# Mutating a minibinder against a Haematospirillum phasin domain-containing protein

The surface this binder covers is a largely helical face of a phasin domain-containing protein from Haematospirillum, where leucines and isoleucines lie among polar side chains. The binder has 64 residues and three helices.

Target sequence: MADSPQTTPTFLYPGILVIALMLWLPPRPAFGSPETGADESIMQISVAFAECSGFYRALSMASRNRRTAEQIGQIGTDVGVTATLIASLSMEWDQAMSFTRHVAGQSASRWKPAINARNPSVLQHYLACESLGALHGDLSIEGQDRTIPDNP

Starting binder: MKLIKFLYKLLILLQMYRYGKVSREEVVEFIEKNFDEFKELKEQAVEKRKSNKKTVKKFKKILD

Co-folded model of the target and the binder:
């Protein structure tokens, strides 16, 4: 909390903080609208991308090859942007960014020790994320080699 | 629908939504229509990729 001037009387804040909290986040009738299928699907997909984004960032930090680390880190960034775009379908952009960055950070922290220990679960998670990351990697690294398949 | 095709279409729709070319409802409808398939395809892709030598080799290269 930022240090405020303390020369004021002891209860100078007669509910200012309460009002600010109410104004910043007015009471929505639906705290986490749990039963709308659309919001649940959106959030599950966004979380999947954000978790993979954090995982890719942790892999990038553990990679000893600078070029590989840059490539994997860029994939992580691109996947994270996609996670935010998906979350923005159900919340404001800044809120979506804060949410997905938080999920990605938690994922990176969770996976760092497993990556350092070469836990077999790391490969399995990489395989799960590769479906999400491969498209981003191909598009950002080469682009010309992959065209969008538009044939039936 | 293949997982890659779903993801690619989703990415295109998200970009169009970002620039105001499609409505939020259109993107949400695409997601809802394909969500159950997405879950199944994700599980299948993990099993298929377990035997993919190229993918496993790529992973080992990242850590080595």
């Amino acid at each position: 909390m930022a240090d405020s001037p303390q020369t004021t009387p002891t209860f100078l804040y007669p509910g200012i903080l309460v009002i600010a909290l109410m104004l910043w986040l007015p009471p929505r009738p639906a705290f986490g609208s749990p039963e709308t299928g659309a919001d649940e699907s959106i959030m599950q997909i966004s979380v999947a991308f954000a978790e993979c984004s954090g995982f890719y960032r942790a892999l990038s930090m553990a990679s000893r090859n600078r070029r590989t680390a840059e490539q994997i880190g860029q994939i992580g960034t691109d996947v994270g942007v996609t996670a935010t775009l998906i979350a923005s379908l159900s919340m404001e952009w800044d809120q979506a960014m804060s949410f997905t960055r938080h999920v990605a950070g938690q994922s990176a922290s969770r996976w760092k020790p497993a990556i350092n220990a070469r836990n077999p679960s790391v490969l399995q998670h990489y395989l799960a994320c590769e479906s999400l990351g491969a498209l981003h990697g191909d598009l950002s690294i080469e682009g010309q080699d992959r065209t969008i398949p538009d044939n039936p | 629908m293949k997982l890659i095709k779903f993801l690619y279409k989703l990415l295109i729709l998200l970009q169009m939504y970002r620039y105001g070319k499609v409505s939020r409802e259109e993107v949400v409808e695409f997601i809802e229509k394909n969500f159950d398939e997405f879950k199944e395809l994700k599980e299948q892709a993990v099993e298929k990729r377990k035997s993919n030598k190229k993918t496993v080799k790529k992973f080992k290269k990242i850590l080595d």

All structures and outcomes here are computed by modelling the complex, not measured. Each mutant is made from the running best and compared with it. Mutations are always in the binder.

## E32V, R49S and K50A

Problem: What do E32V, R49S and K50A, all in helix 2, do?

Solution: The mutant scores level with the starting design, which stays the running best. Val32 still touches target Ala38 but loses glutamate's hydrogen bond to its backbone. Ser49 keeps target Leu127 and gives up Glu130, while Ala50 only grazes Leu127. These contacts seem dispensable in this design.

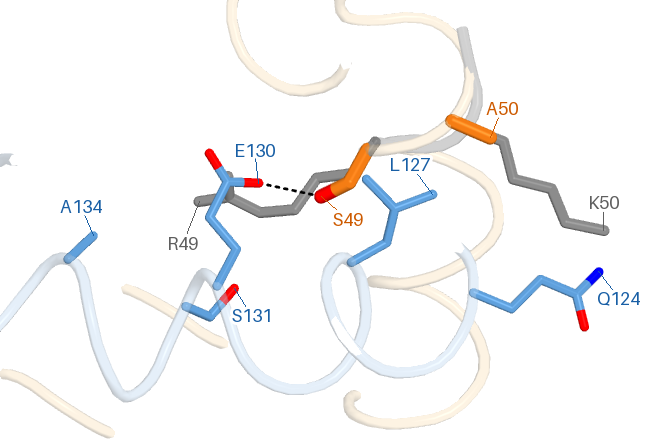
R49S and K50A beside target Leu127 and Glu130, with old side chains gray, new ones orange and target residues blue. These views use one predicted model apiece and draw its polar contacts as dashes; the description keeps to bonds found in a majority of the models.

## L11H

Problem: How does L11H in helix 1 fare?

Solution: Computed binding goes up, and this becomes the running best. Leu11 lies against target Thr82, Leu135 and His136, whereas the more polar histidine merely brushes Leu135 and Leu139. The benefit may be indirect, since binder Ile4, Ile31 and Phe38 gain hydrophobic contacts with target Leu135, Ile42 and Leu132, respectively.

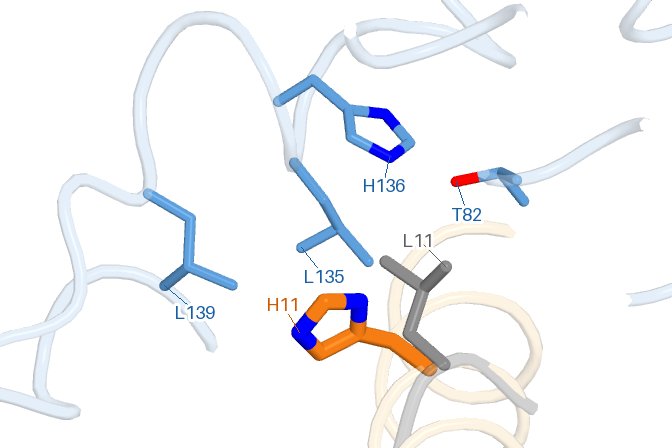
L11H with target Thr82, Leu135, His136 and Leu139.

## F35S, V46A and K58R

Problem: What follows from F35S and V46A in helix 2, with K58R in helix 3?

Solution: This mutant scores far below the running best. Phe35 covers target Ser41, Gln44 and Ile45, and Val46 meets Leu127 and Ala128; their small replacements hold no steady contact, and the binder shifts. Arg58 preserves the salt bridge to target Glu130, so lost hydrophobic bulk is the likelier cause.

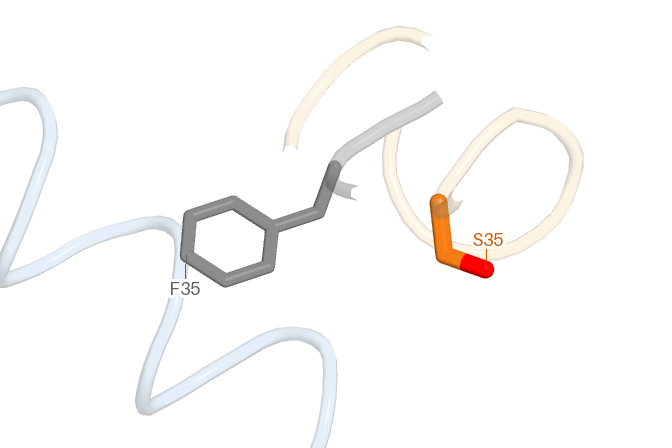
F35S, with the old binder laid onto the new pose and no target residue close enough to draw.

## E32V and L41I

Problem: How do E32V and L41I combine in helix 2?

Solution: Computed binding goes down. Position 32 touches target Ala38 either way, and position 41 has no steady target contact. Yet the binder moves, losing contacts between its Ile4, Lys42 and Val46 and the target's leucines. Beta-branched isoleucine may disturb the helix, but the local contacts do not explain the drop.

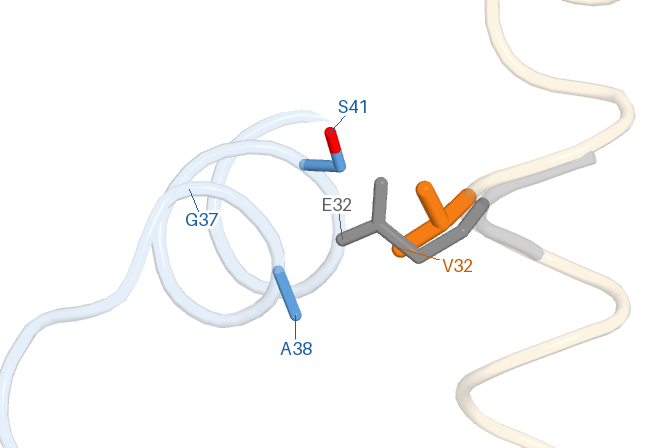
E32V with target Gly37, Ala38 and Ser41.

## R18V, E32V and F59Y

Problem: What about R18V, E32V and F59Y, one in each helix?

Solution: The mutant ties with the running best and is not kept. Val18 still meets target Leu85, Val32 meets Ala38, and Tyr59 rests on Val122, Leu123 and Tyr126 just as phenylalanine does. Nonpolar contact may be all these positions need to supply.

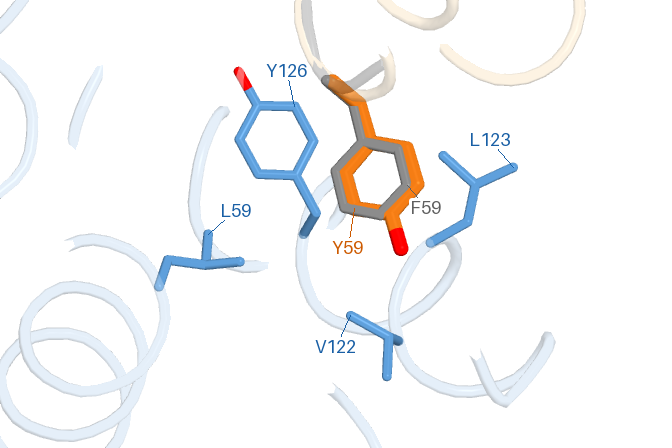
F59Y with target Val122, Leu123 and Tyr126.

## K39E, K42M and D64F

Problem: What happens with K39E and K42M in helix 2, plus D64F at the C terminus?

Solution: The mutant scores above the running best and replaces it. Glu39 brushes target Gln44, where lysine has no steady contact. Met42 adds target Ser131 to lysine's contact with Leu132, and an uncharged chain plausibly suits that leucine. Asp64 only grazes target Arg64; Phe64 hydrogen-bonds to it through the backbone and leans on Arg118. Binder Arg49 also gains a hydrogen bond to target Ser131. No single mutation can take the credit.

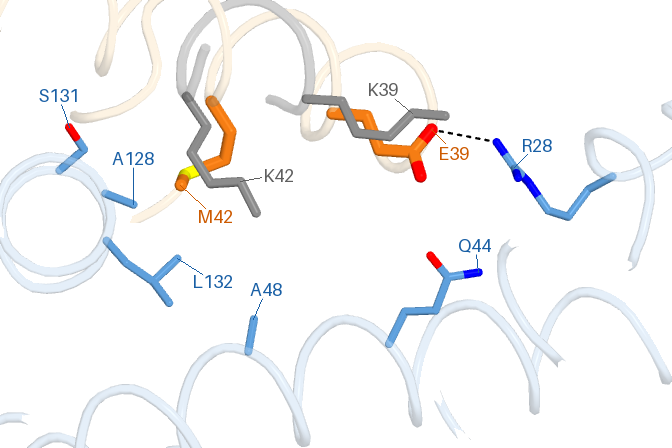
K42M and K39E with target Gln44, Ser131 and Leu132.

## R49E and I62V

Problem: What is the effect of R49E in helix 2 with I62V in helix 3?

Solution: Computed binding goes down sharply. Glu49 touches target Leu127 but loses arginine's contact with Glu130 and hydrogen bond to Ser131, and its negative charge may repel Glu130. The shorter Val62 keeps target Leu59, Thr68 and Ile72 but no longer reaches Tyr126. Either change could be responsible.

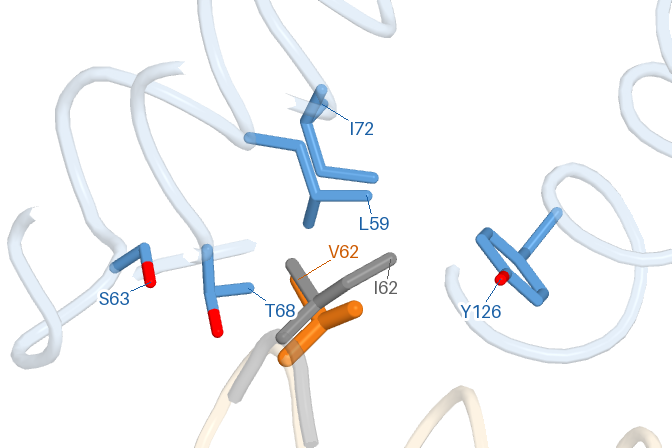
I62V with target Leu59, Thr68, Ile72 and Tyr126.

## I4V, R18N and F35L

Problem: How do I4V and R18N in helix 1 fare alongside F35L in helix 2?

Solution: Together they score well below the running best. Val4 weakens isoleucine's contact with target Leu135, Asn18 still meets Leu85, and Leu35 keeps Ser41 and Ile45 but loses Gln44. Smaller side chains probably cover this surface less fully, though their effects cannot be separated.

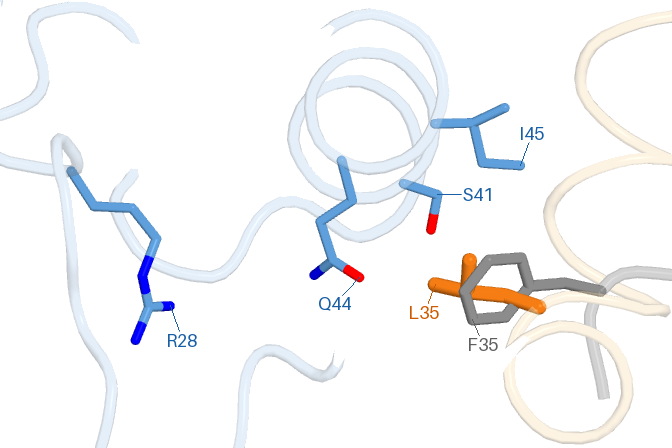
F35L with target Ser41, Gln44 and Ile45.

## R24N and K50I

Problem: What do R24N and K50I do in helix 2?

Solution: Computed binding goes down a long way. Asn24 retains the hydrogen bond to the backbone of target Leu89 but lacks arginine's long stem to lie against that leucine. Ile50 touches target Leu127 as lysine does. Binder Ile4 and Arg49 also lose target Leu135 and Glu130, so the cost may be spread widely.

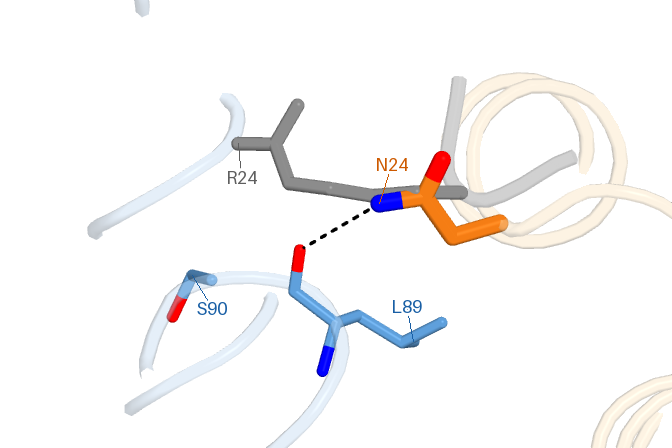
R24N with target Leu89 and Ser90.

## A45S and K58R

Problem: What comes of A45S in helix 2 and K58R in helix 3?

Solution: Computed binding goes up, giving a new running best. Ala45 only grazes target Ser131, while serine's hydroxyl can hydrogen-bond to it. Arg58 keeps the salt bridge to target Glu130 and trades a hydrogen bond to the Gly137 backbone for contact with Ile141. Binder Arg49 now also forms a salt bridge with Glu130. This richer polar network may explain the pair's gain.

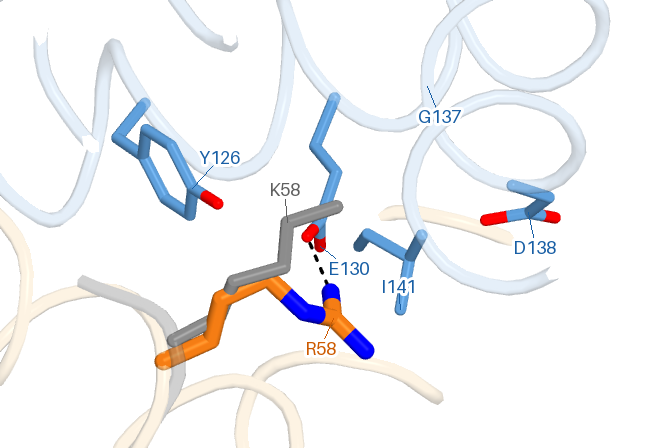
K58R with target Glu130, Gly137 and Ile141.

## R49S

Problem: What does R49S do alone in helix 2?

Solution: It scores far below the running best. Serine touches only target Leu127, forfeiting the salt bridge to Glu130 and the hydrogen bond to Ser131. Arg49 has neither bond in the starting design, which may be why the first mutant tolerates the same mutation.

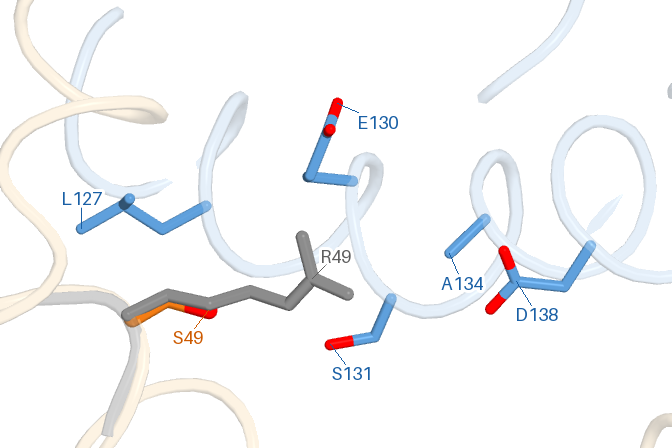
R49S with target Leu127, Glu130 and Ser131.

## F38S

Problem: How does F38S in helix 2 compare?

Solution: Computed binding goes down. The phenylalanine ring spans target Ile45 and Leu132, and serine holds neither. Helix 1 gains some contacts and loses others, apparently without making up for the missing hydrophobic ring.

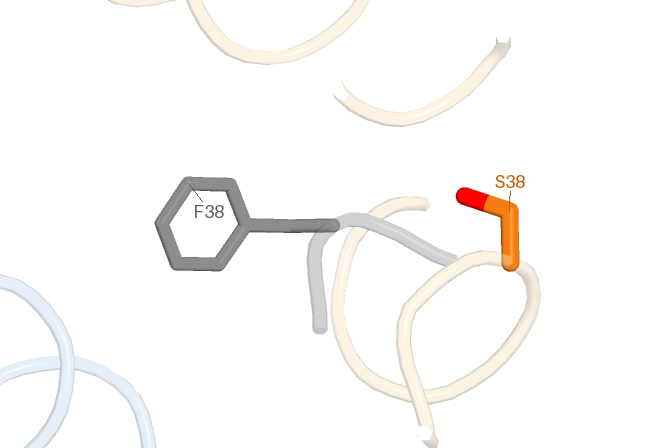
F38S, with the old binder laid onto the new pose and no target residue near enough to show.

## L7Q and I31L

Problem: What results from L7Q in helix 1 and I31L in helix 2?

Solution: The pair scores far below the running best. Leu7 lightly touches a patch including target Phe49, Leu132 and Leu135; Gln7 instead hydrogen-bonds to the backbone at Ser131, Leu132 and Leu135. Position 31 makes only light contacts either way, while binder Phe35 loses target Gln44 and Phe38 loses Ile45. The new bonds may not repay placing an amide among hydrophobic residues.

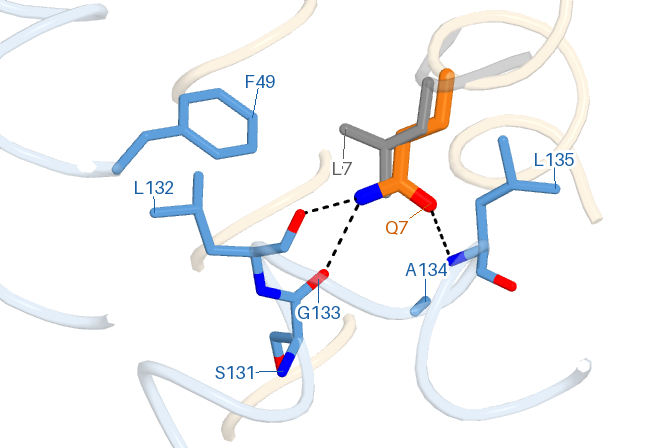
L7Q with target Phe49, Ser131, Leu132 and Leu135.

## R24K

Problem: What does R24K change in helix 2?

Solution: Computed binding holds about steady, and the running best stays. Lysine loses the hydrogen bond to the backbone of target Leu89 but still lies against that residue, which binder Val28 now touches too. Taken with the Asn24 mutant, this suggests that length matters more here than the bond.

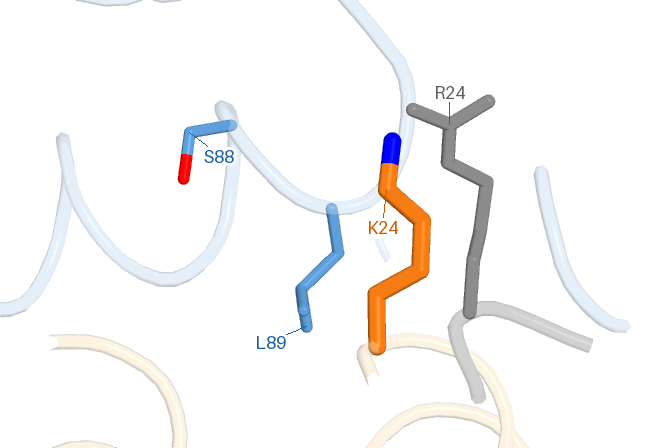
R24K with target Ser88 and Leu89.

## L3Y and E32P

Problem: How do L3Y in helix 1 and E32P in helix 2 fare?

Solution: Computed binding goes down steeply. Tyr3 keeps leucine's contact with target Ser131 and adds a hydrogen bond to its backbone. Pro32 exchanges glutamate's hold on target Ala38 for a backbone hydrogen bond to Ser41. Binder Ser45 loses its bond to target Ser131, and Arg49 its salt bridge to Glu130. Proline may distort the helix, or tyrosine may crowd the polar network.

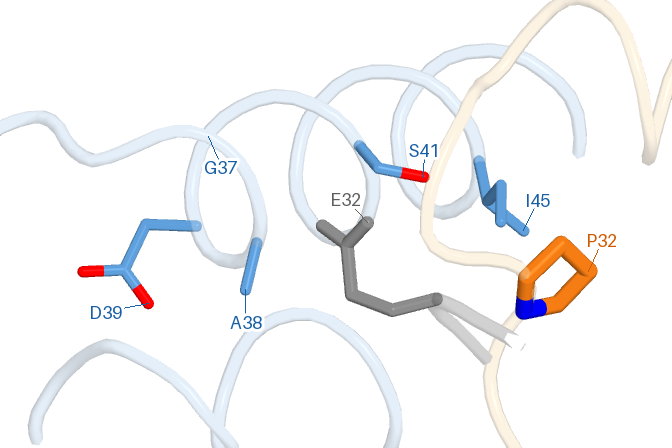
E32P with target Ala38 and Ser41.

## Y17L and F35L

Problem: What follows from Y17L in helix 1 and F35L in helix 2?

Solution: The mutant scores below the running best. Tyr17 hydrogen-bonds to target Ser88 and rests on Leu89, whereas leucine, lacking a hydroxyl, only brushes Leu89. Leu35 again misses target Gln44, and binder Phe38 loses Ile45. Both aromatic rings may help, but neither is tested alone.

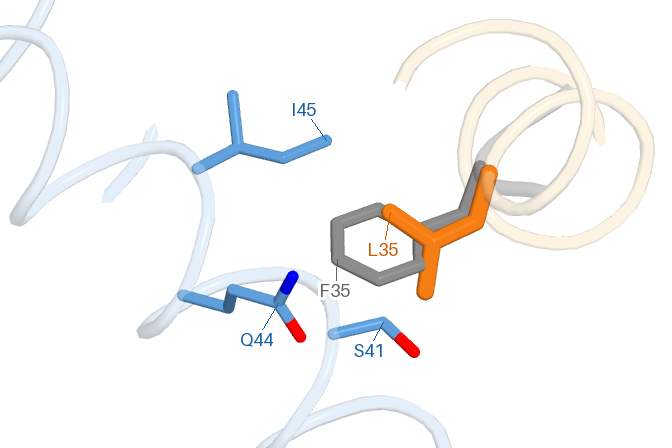
F35L with target Ser41, Gln44 and Ile45.

## What this target wants from a binder

The overall best carries L11H, K39E, K42M, A45S, K58R and D64F. It scores far above the start, and its predicted interface is confident.

Final binder: MKLIKFLYKLHILLQMYRYGKVSREEVVEFIEKNFDEFEELMEQSVEKRKSNKKTVKRFKKILF

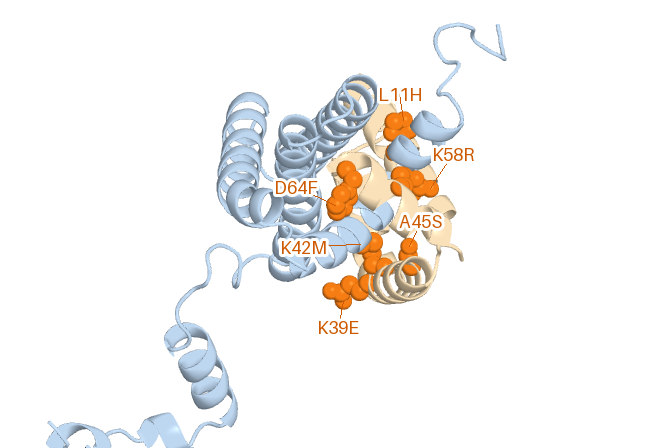
The final complex, with the target pale blue, the binder pale orange and side chains that differ from the start as orange spheres.

The predictions favor a long, positive side chain at binder position 49, where arginine bonds to target Glu130 and Ser131, and a large hydrophobic one at 38, over target Ile45 and Leu132. They also prefer histidine to leucine at 11. Each of these rests on a single mutation.

Combined mutations suggest keeping Ser45 and Arg58 around the same polar site, Met42 by target Leu132, Phe35 over Gln44 and Ile45, and Tyr17 at Ser88. They also point to full-sized hydrophobic residues at binder positions 4, 46 and 62. Position 24 appears to need a long chain along target Leu89, and 59 accepts phenylalanine or tyrosine.

The modelled results argue against shrinking these side chains and, less certainly, against glutamate at 49, glutamine at 7 and proline at 32. A new hydrogen bond does not guarantee better computed binding when the surrounding contacts suffer.